Supplementary Note: Sequential side-chain swaps in a nanobody against a Dabb family protein

The chosen site on the Dabb family protein from Mycolicibacterium poses a mixed chemical problem. Its mostly helical surface sets several acidic side chains around small and greasy ones, so a binder must cover hydrophobic ground while satisfying, or at least not repelling, negative charge. The binder was a nanobody, a single antibody domain that reaches its target through three loops, CDR1 to CDR3.

Target sequence: MPVAHVVTFTFKSNTPPESIAELSAALDELASETAALSYRHGADLNIRPGNADYSVTAVFEDEAAFNTYISSERHVQILHGLIEPLGENRSAVQFATTPYSFGHRIAYGPARPRALLD

Starting nanobody sequence: QVQLVESGGGLVQAGGSLRLSCAASGRTSLIITMGWFRQAPGKEREFVAAIYTISGSTYYADSVKGRFTISRDNAKNTVYLQMNSLKPEDTAVYYCAAALEGLRYSTSENYDYWGQGTQVTVSS

Here is the predicted structure of the unmutated complex.
């Protein structure tokens, strides 16, 4: 069962830009070392007020793959050396995803566009 | 938990070169930043150079840019400071330092572990 992993966090006030840049570069290295089905991260675009500052979103093939990632030496180094010192708040969730996550996205009646049936 | 040992200091003529080494041992896996600081007699300790262990990004004090190069070897437990075009004002005790947190790489208070220092003397 694939596992989705989503983390958002905000930076402490007066966080140096170069520390944020190092976090981004470090997460690029972690992504390249990780056997995730997908791994993405980035700064908030400031499209809406009240958002967090940064996010990591990834999908692992199963819970065992997620556990290998979360306990990996590189992840632990980044967590304790960058995420925790730079971060003010952090929220995280892991949830099960299936090949048919859109299964309830069935036809909404005869006139629905086919694109909504995927 | 982490021990740092510097080597490579000594006496050198102005315009010369030295290479300092810093070997880290112990629980080194959480080190995020390594750096070099120096202290001349009667002066405060000042930042020289730093390297982030994950990205390899390097930063230098303005007074040493273009002359000094910080690097790490493939083992990632040893950092070097290659010092070229040395000047008498580079005379100081050079300290290796390591930090568990990647905030403010140029601030000595950010660093958790320190070596004992190695003397560099640049004669006219």
């Amino acid at each position: 069962m694939p596992v989705a992993h989503v983390v958002t966090f905000t930076f402490k006030s007066n966080t140096p830009p170069e520390s944020i840049a190092e976090l981004s570069a470090a997460l690029d290295e972690l992504a390249s070392e990780t056997a995730a089905l997908s791994y993405r991260h980035g700064a908030d675009l400031n499209i809406r007020p009240g958002n967090a500052d940064y996010s990591v979103t990834a999908v692992f093939e199963d819970e065992a793959a997620f556990n290998t990632y979360i306990s990996s030496e590189r992840h632990v180094q980044i967590l304790h050396g960058l995420i925790e010192p730079l971060g003010e708040n952090r929220s995280a969730v892991q949830f099960a995803t299936t090949p048919y996550s859109f299964g309830h996205r069935i036809a909404y009646g005869p006139a629905r566009p086919r694109a909504l049936l995927d | 938990q982490v021990q740092l040992v510097e080597s490579g200091g000594g006496l050198v003529q102005a315009g010369g070169s030295l290479r300092l080494s810093c070997a880290a041992s112990g629980r080194t896996s959480l080190i995020i930043t390594m750096g070099w600081f120096r202290q001349a007699p009667g002066k405060e300790r000042e930042f020289v150079a730093a390297i982030y262990t994950i990205s390899g990004s390097t930063y230098y004090a303005d007074s040493v840019k273009g002359r000094f190069t910080i690097s790490r070897d493939n083992a990632k437990n040893t950092v070097y400071l290659q010092m070229n075009s040395l000047k008498p004002e580079d005379t100081a005790v050079y300290y290796c330092a390591a930090a568990l947190e990647g905030l403010r790489y140029s601030t000595s208070e950010n660093y958790d572990y320190w070596g004992q220092g190695t003397q560099v003397t640049v004669s006219s």

Residues were numbered sequentially along each chain. Nothing was tested at the bench: the structures were computed, and every statement about binding is a model's prediction. On the target, the acids were E18, E22, E29 and E73, and the greasier ground included A21, A25, A26, I78, L82, P85 and L86. In the starting model, CDR1 lay near target E73 and Q77, CDR2 covered target E22, A26 and E29, and CDR3 ran past target N14, P16, E18, S19, G81 and P85. Each variant below was built on the working design, meaning the best predicted so far.

1. The first variant carried two swaps, Y52R in CDR2 and R104L in CDR3. Y52 had rested against the target's E22; R104 had hydrogen-bonded to the backbone of target N14 and lain against P16. Predicted affinity was severely compromised, and the working design was kept. The model gave no reliable placement, so no new contacts could be read. Leucine cannot make the hydrogen bond that R104 made, which may have contributed, but the two swaps were not separated.

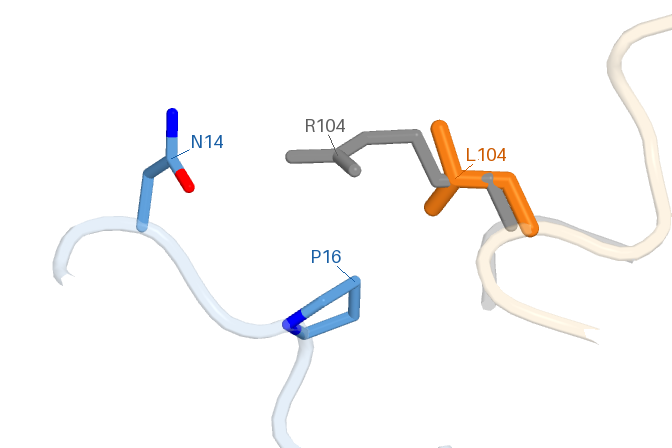
Close-up of R104L laid onto the earlier design's pose, with the old side chain in gray, the new one in orange and target residues N14 and P16 in blue. Only one of the repeated predictions is pictured each time, with dashes for its possible hydrogen bonds; the discussion ignores those that don't recur across predictions.

2. The next variant combined S29Y in CDR1 with E101K in CDR3. S29 had touched the target's E73, and E101 had touched P85. In simulations of the complex, this variant was predicted to bind more favorably than the working design, and it replaced it. Y29 stayed against target E73 and added a backbone hydrogen bond to Q77, while K101 kept to P85; L30 lost its contact with Q77. A larger aromatic ring and the removal of a negative charge from an acidic site may both have helped, in unknown shares.

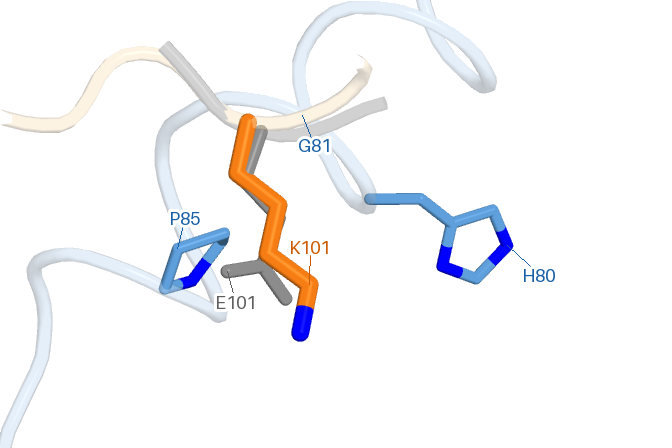
Close-up of E101K, with target residues H80, G81 and P85.

3. Y59H in CDR2 was paired with K101N in CDR3. Y59 had lain against the target's E18, and K101 against P85. The pair was predicted to make the binder less sticky toward the target, so neither swap was carried forward. H59 still met target E18, and N101 touched G81 as well as P85. These contacts did not explain the loss.

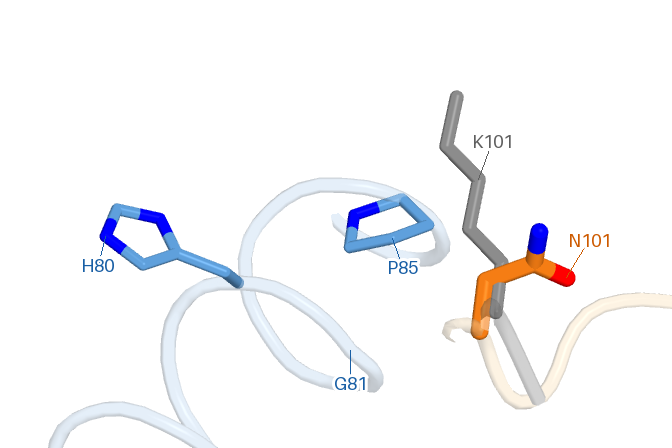
Close-up of K101N, with target residues H80, G81 and P85.

4. Y29R in CDR1 was joined by Y105F in CDR3. Y29 had covered the target's E73 and hydrogen-bonded through its backbone to Q77; Y105 had lain against E18. The prediction placed this variant far below the working design, which was retained. R29 formed a salt bridge with target E73, F105 stayed on E18, I54 reached I78, and R104 bonded to the backbone of N14. The backbone bond from S55 to E22 disappeared. The new charge pair evidently did not compensate, perhaps because position 29 had lost its aromatic ring, though Y105F may share the blame.

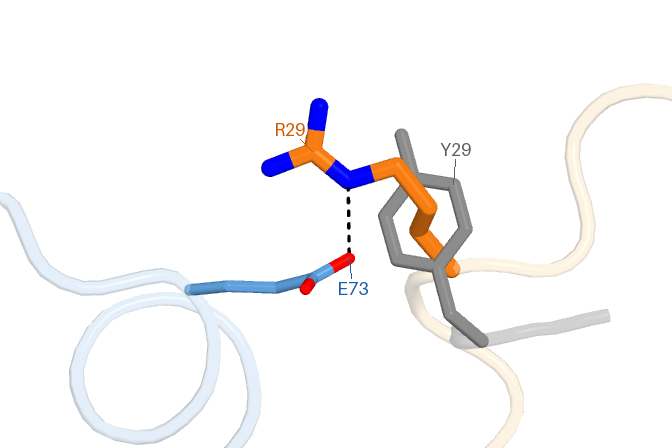
Close-up of Y29R, with target residue E73.

5. Y105R was tested alone, replacing the CDR3 tyrosine that lay against the target's E18. Set against the working design, the variant was predicted to be a weaker binder, and it was not adopted. R105 did form a salt bridge with target E18, but Y59 left that residue and S55 lost its backbone bond to E22. Charge pairing probably did not repay the lost aromatic surface.

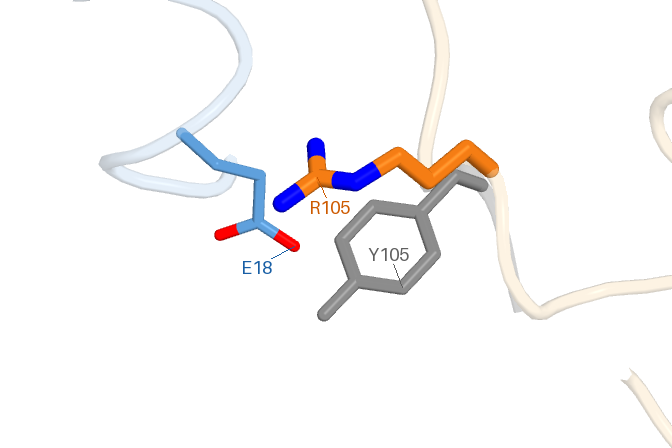
Close-up of Y105R, with target residue E18.

6. Y52S in CDR2 and R104E in CDR3 were made together. Y52 had rested on the target's E22, while R104 had touched P16 and formed a salt bridge with E18. Association with the target was predicted to be strongly disfavored relative to the working design, which stood. No dependable pose emerged. Glutamate would have put a negative charge where arginine had met target E18, a plausible source of repulsion, but Y52S may also have contributed.

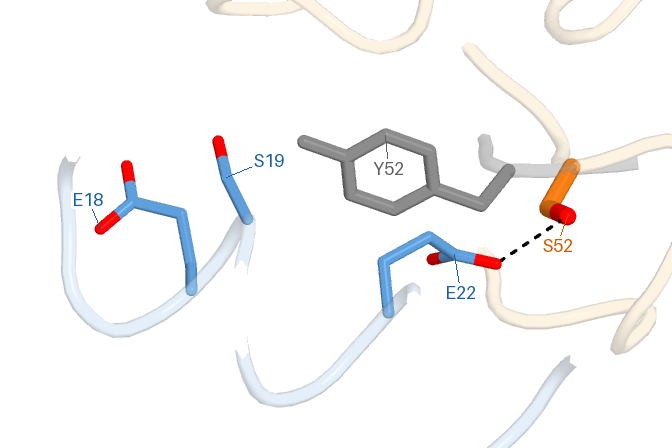
Close-up of Y52S, with target residues E18, S19 and E22.

7. I54R in CDR2 came with L100E in CDR3. I54 had covered the target's A26, E29 and Q77; L100 had only grazed G81. Predicted affinity fell sharply, and both swaps were dropped. The interface could not be modelled reliably. Replacing two greasy side chains with charged ones may have cost hydrophobic contact, with the share of each unknown.

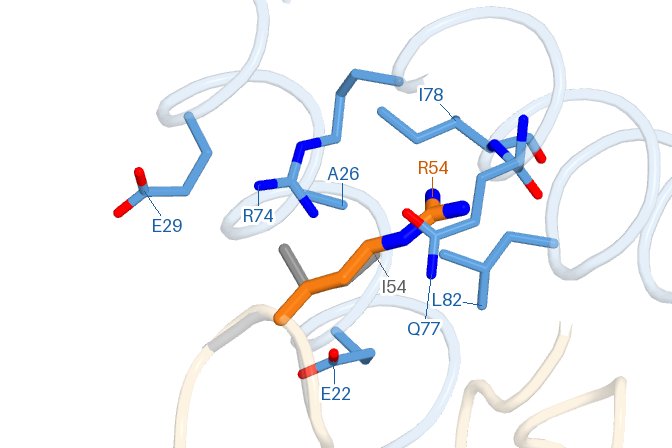
Close-up of I54R laid onto the earlier design's pose, with target residues E22, A26, E29, R74, Q77, I78 and L82.

8. Y52Q changed only the CDR2 tyrosine resting on the target's E22. In the simulated complex it was predicted to bind much less favorably than the working design, which remained in place. Q52 still touched target E22, T53 gained a hydrogen bond to Q77, and L103 met S19 and E22. However, backbone bonds from S55 to E22 and from G102 to S19 were lost, as was Y59's contact with E18. Glutamine is polar but has no aromatic ring, and that missing surface is the likeliest cause.

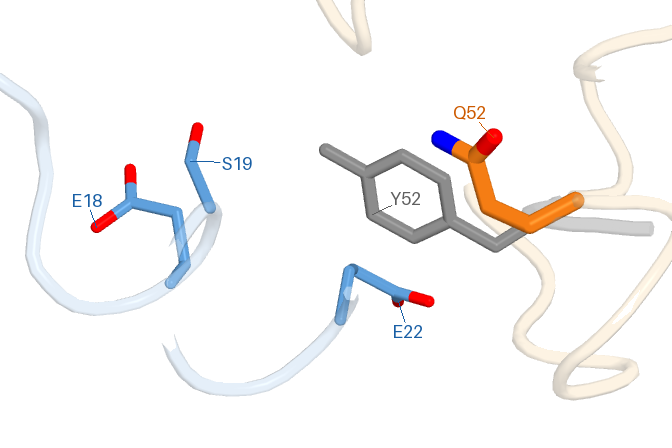
Close-up of Y52Q, with target residues E18, S19 and E22.

9. Y52F kept the ring at that position and removed only its hydroxyl; the old tyrosine had lain against the target's E22. The swap was predicted to leave the binder less sticky, and it was not kept. F52 held its place on target E22, yet S55 lost its backbone bond to E22 and Y59 its contact with E18. The hydroxyl therefore seemed to matter, although no direct bond from it had been seen.

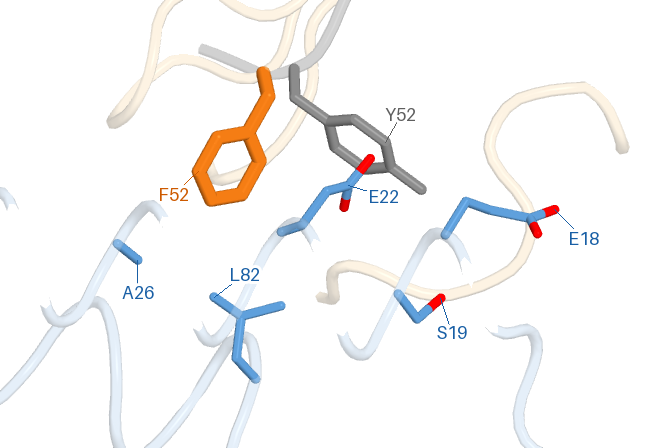
Close-up of Y52F, with target residues E18, S19, E22, A26 and L82.

10. G102D altered a CDR3 glycine whose backbone had bonded to the target's S19 and to the backbone of G81. The variant was placed far below the working design by prediction, and the glycine was retained. No trustworthy pose was obtained. Aspartate adds both bulk and negative charge near target E18 and E22, either of which could have been unwelcome.

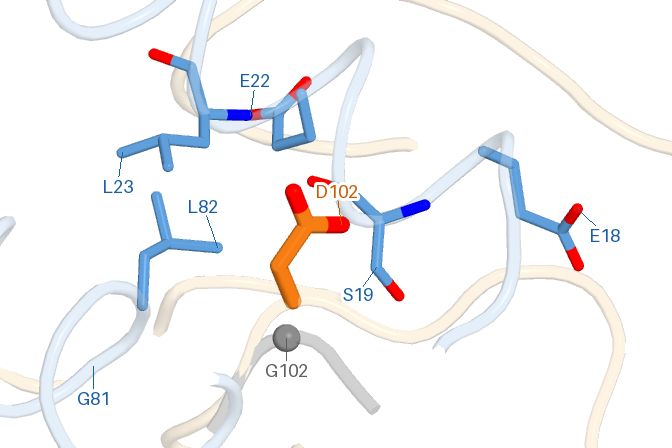
Close-up of G102D laid onto the earlier design's pose, with target residues E18, S19, E22, L23, G81 and L82.

11. T53K in CDR2 and Y105I in CDR3 were combined. T53 had only brushed the target's Q77, whereas Y105 had lain against E18. Compared with the working design, this was predicted to be a much weaker binder, and it was set aside. K53 merely grazed target E22 and I105 merely grazed E18. Y52 reached E18, and I54 gained A25 and a backbone bond to E22, but Y29 and I31 lost backbone bonds to Q77, and I32 lost its contact there. Isoleucine's lack of an aromatic ring may have weakened position 105, though T53K was not isolated.

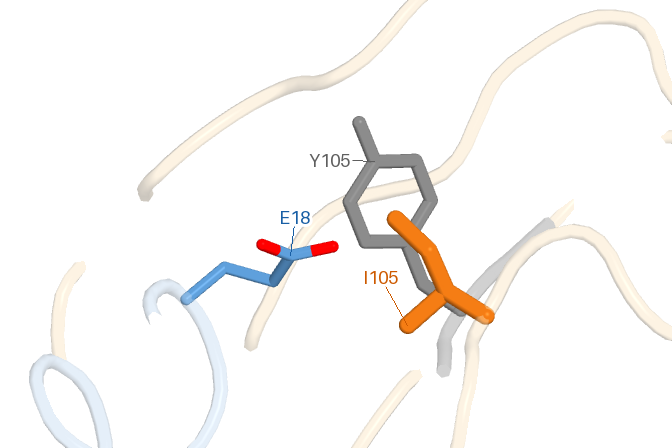
Close-up of Y105I, with target residue E18.

12. T33I in CDR1 was paired with L103I in CDR3. T33 had made no steady contact with the target; L103 had rested against P85. Association was predicted to be favored over the working design, and both swaps were carried forward. I33 still made no steady contact, while I103 kept target P85 and added a backbone bond to S19. I54 reached I78, and S57 and Y59 hydrogen-bonded to E22. Backbone bonds from S55 to E22 and G102 to S19 were lost, as was Y59's contact with E18. I103 preserved greasy character at its position, but the gain could not be assigned to either swap.

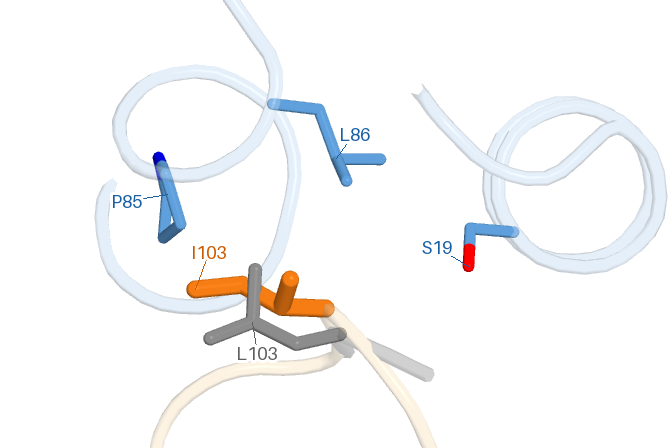
Close-up of L103I, with target residues S19, P85 and L86.

13. I54Y replaced the CDR2 isoleucine that had covered the target's A26, E29, R74, Q77 and I78. Predicted affinity improved, and Y54 entered the working design. Y54 lay across target E22, A25, A26, E29 and R74, hydrogen-bonded to R74 and Q77, and made a backbone bond to E22. L30 gained a backbone bond to Q77 as Y29 and I31 lost theirs; I32 moved from Q77 to E22, and Y52 reached E18. A large ring bearing a hydroxyl probably suited this mixture of greasy and polar neighbors.

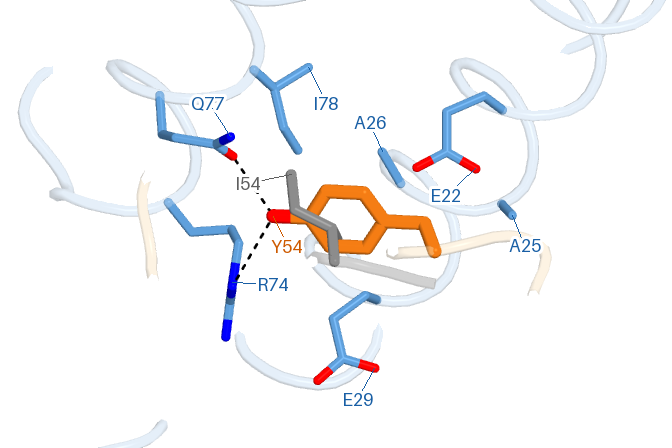
Close-up of I54Y, with target residues E22, A25, A26, E29, R74, Q77 and I78.

14. S55Y enlarged a CDR2 serine that had hydrogen-bonded to the target's E22 through both backbone and side chain. In the modelled complex, the variant was predicted to bind less favorably than the working design, and S55 was kept. Y55 covered target A21 and A25 and held the backbone bond, but the side-chain bond to E22 was gone. Y29 regained its backbone bond to Q77, while I103 lost its own to S19. The added bulk probably cost more than its greasy contacts returned.

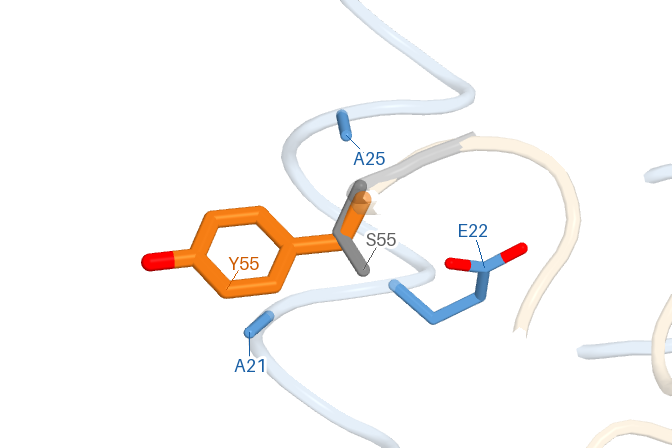
Close-up of S55Y, with target residues A21, E22 and A25.

15. Y29S and I32N both fell in CDR1. Y29 had lain against the target's E73, and I32 against E22 and L82. The pair was predicted to make the binder less sticky, and neither swap was retained. S29 only grazed target Q77, and N32 kept L82 but not E22. L30 lost its backbone bond to Q77; I103 lost S19 and P85 but met L86. Smaller, more polar side chains probably gave up useful surface, in shares that stayed unresolved.

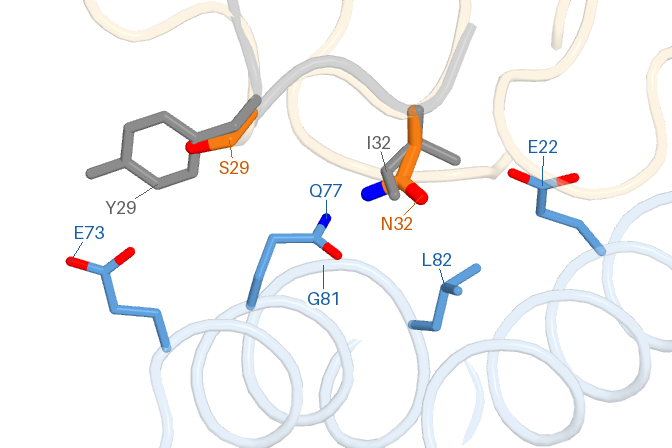
Close-up of Y29S and I32N, with target residues E22, E73, Q77, G81 and L82.

16. I32D in CDR1 was joined by Y52R in CDR2. I32 had touched the target's E22 and L82; Y52 had touched E18 and E22. The prediction put this variant far below the working design, which was left unchanged. No reliable pose was available. Aspartate would have brought negative charge toward target E22, a likely penalty, though Y52R could also have done harm.

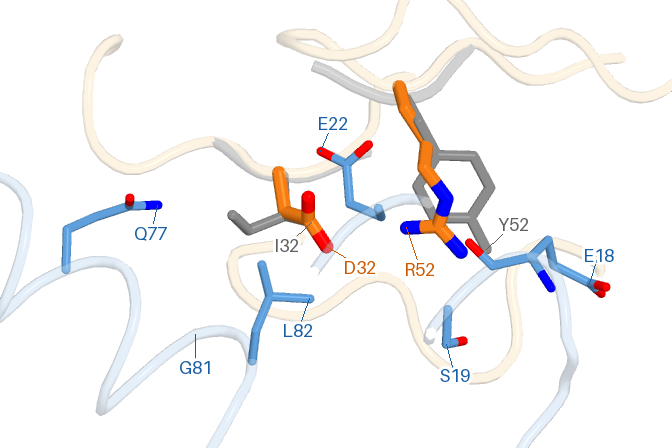
Close-up of I32D and Y52R laid onto the earlier design's pose, with target residues E18, S19, E22, Q77, G81 and L82.

17. K101L replaced the CDR3 lysine resting against the target's P85. The variant was predicted to be about equivalent to the working design, so K101 was kept. L101 made the same contact with target P85. Both side chains offer hydrophobic surface to a proline, which may be why the charge mattered little.

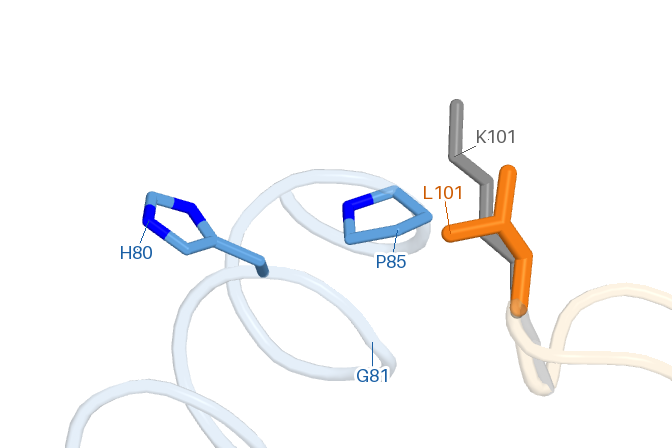
Close-up of K101L, with target residues H80, G81 and P85.

18. G102F put a large ring on the CDR3 glycine that had bonded through its backbone to the target's S19 and G81. Association was predicted to be disfavored relative to the working design, and G102 stayed. F102 spread over target P16, E18, S19, E22, L82 and L86 and kept the G81 bond, but its bond to S19 vanished. I103 lost both S19 and P85, and I32 exchanged E22 for G81 as Y54 reached L82. The bulk probably displaced neighbors that had been better placed.

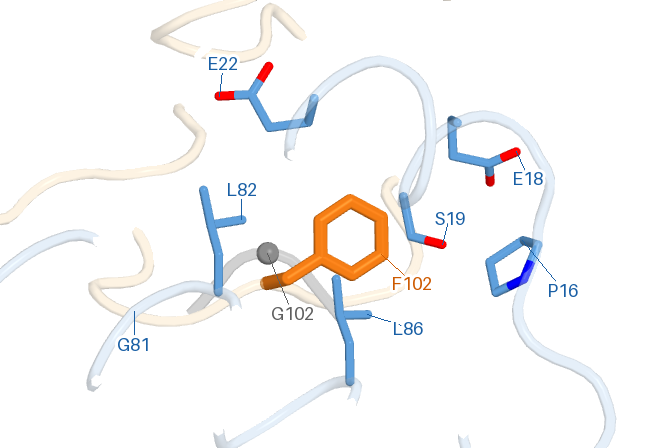
Close-up of G102F, with target residues P16, E18, S19, E22, G81, L82 and L86.

The best design overall was therefore the one reached with I54Y. It carried S29Y, T33I, I54Y, E101K and L103I, was predicted to bind far better than the start, and had a confidently modelled interface.

Final nanobody sequence: QVQLVESGGGLVQAGGSLRLSCAASGRTYLIIIMGWFRQAPGKEREFVAAIYTYSGSTYYADSVKGRFTISRDNAKNTVYLQMNSLKPEDTAVYYCAAALKGIRYSTSENYDYWGQGTQVTVSS

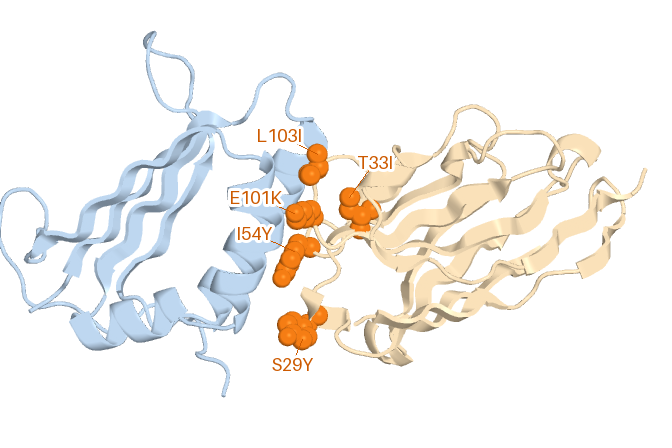
The whole final complex, with the target in pale blue, the binder in pale orange and the side chains that differ from the start as orange spheres.

Taken together, the predictions favored a binder that met this acidic, helical surface mainly with aromatic and greasy side chains. Position 52 gave the clearest lesson: it wanted a complete tyrosine against target E18 and E22, since phenylalanine was worse and glutamine much worse. Position 54 favored tyrosine over isoleucine, joining target A25 and A26 to R74 and Q77. Position 55 favored a small serine bonded to E22, and position 102 favored glycine, whose backbone met S19 and G81. At position 105, tyrosine against E18 outdid arginine.

Other lessons were less certain because swaps came together. Tyrosine at 29, isoleucine at 32 and 103, and arginine at 104 all belonged to the best design, but none was tested alone. Position 101 accepted lysine or leucine against P85. The main things to avoid were added negative charge, which featured only in variants predicted to be much worse, and the assumption that a new salt bridge must help: arginine paired with E73 or E18 in variants that still fell behind. New contacts were no guarantee either, as the bulky swaps at 55 and 102 showed.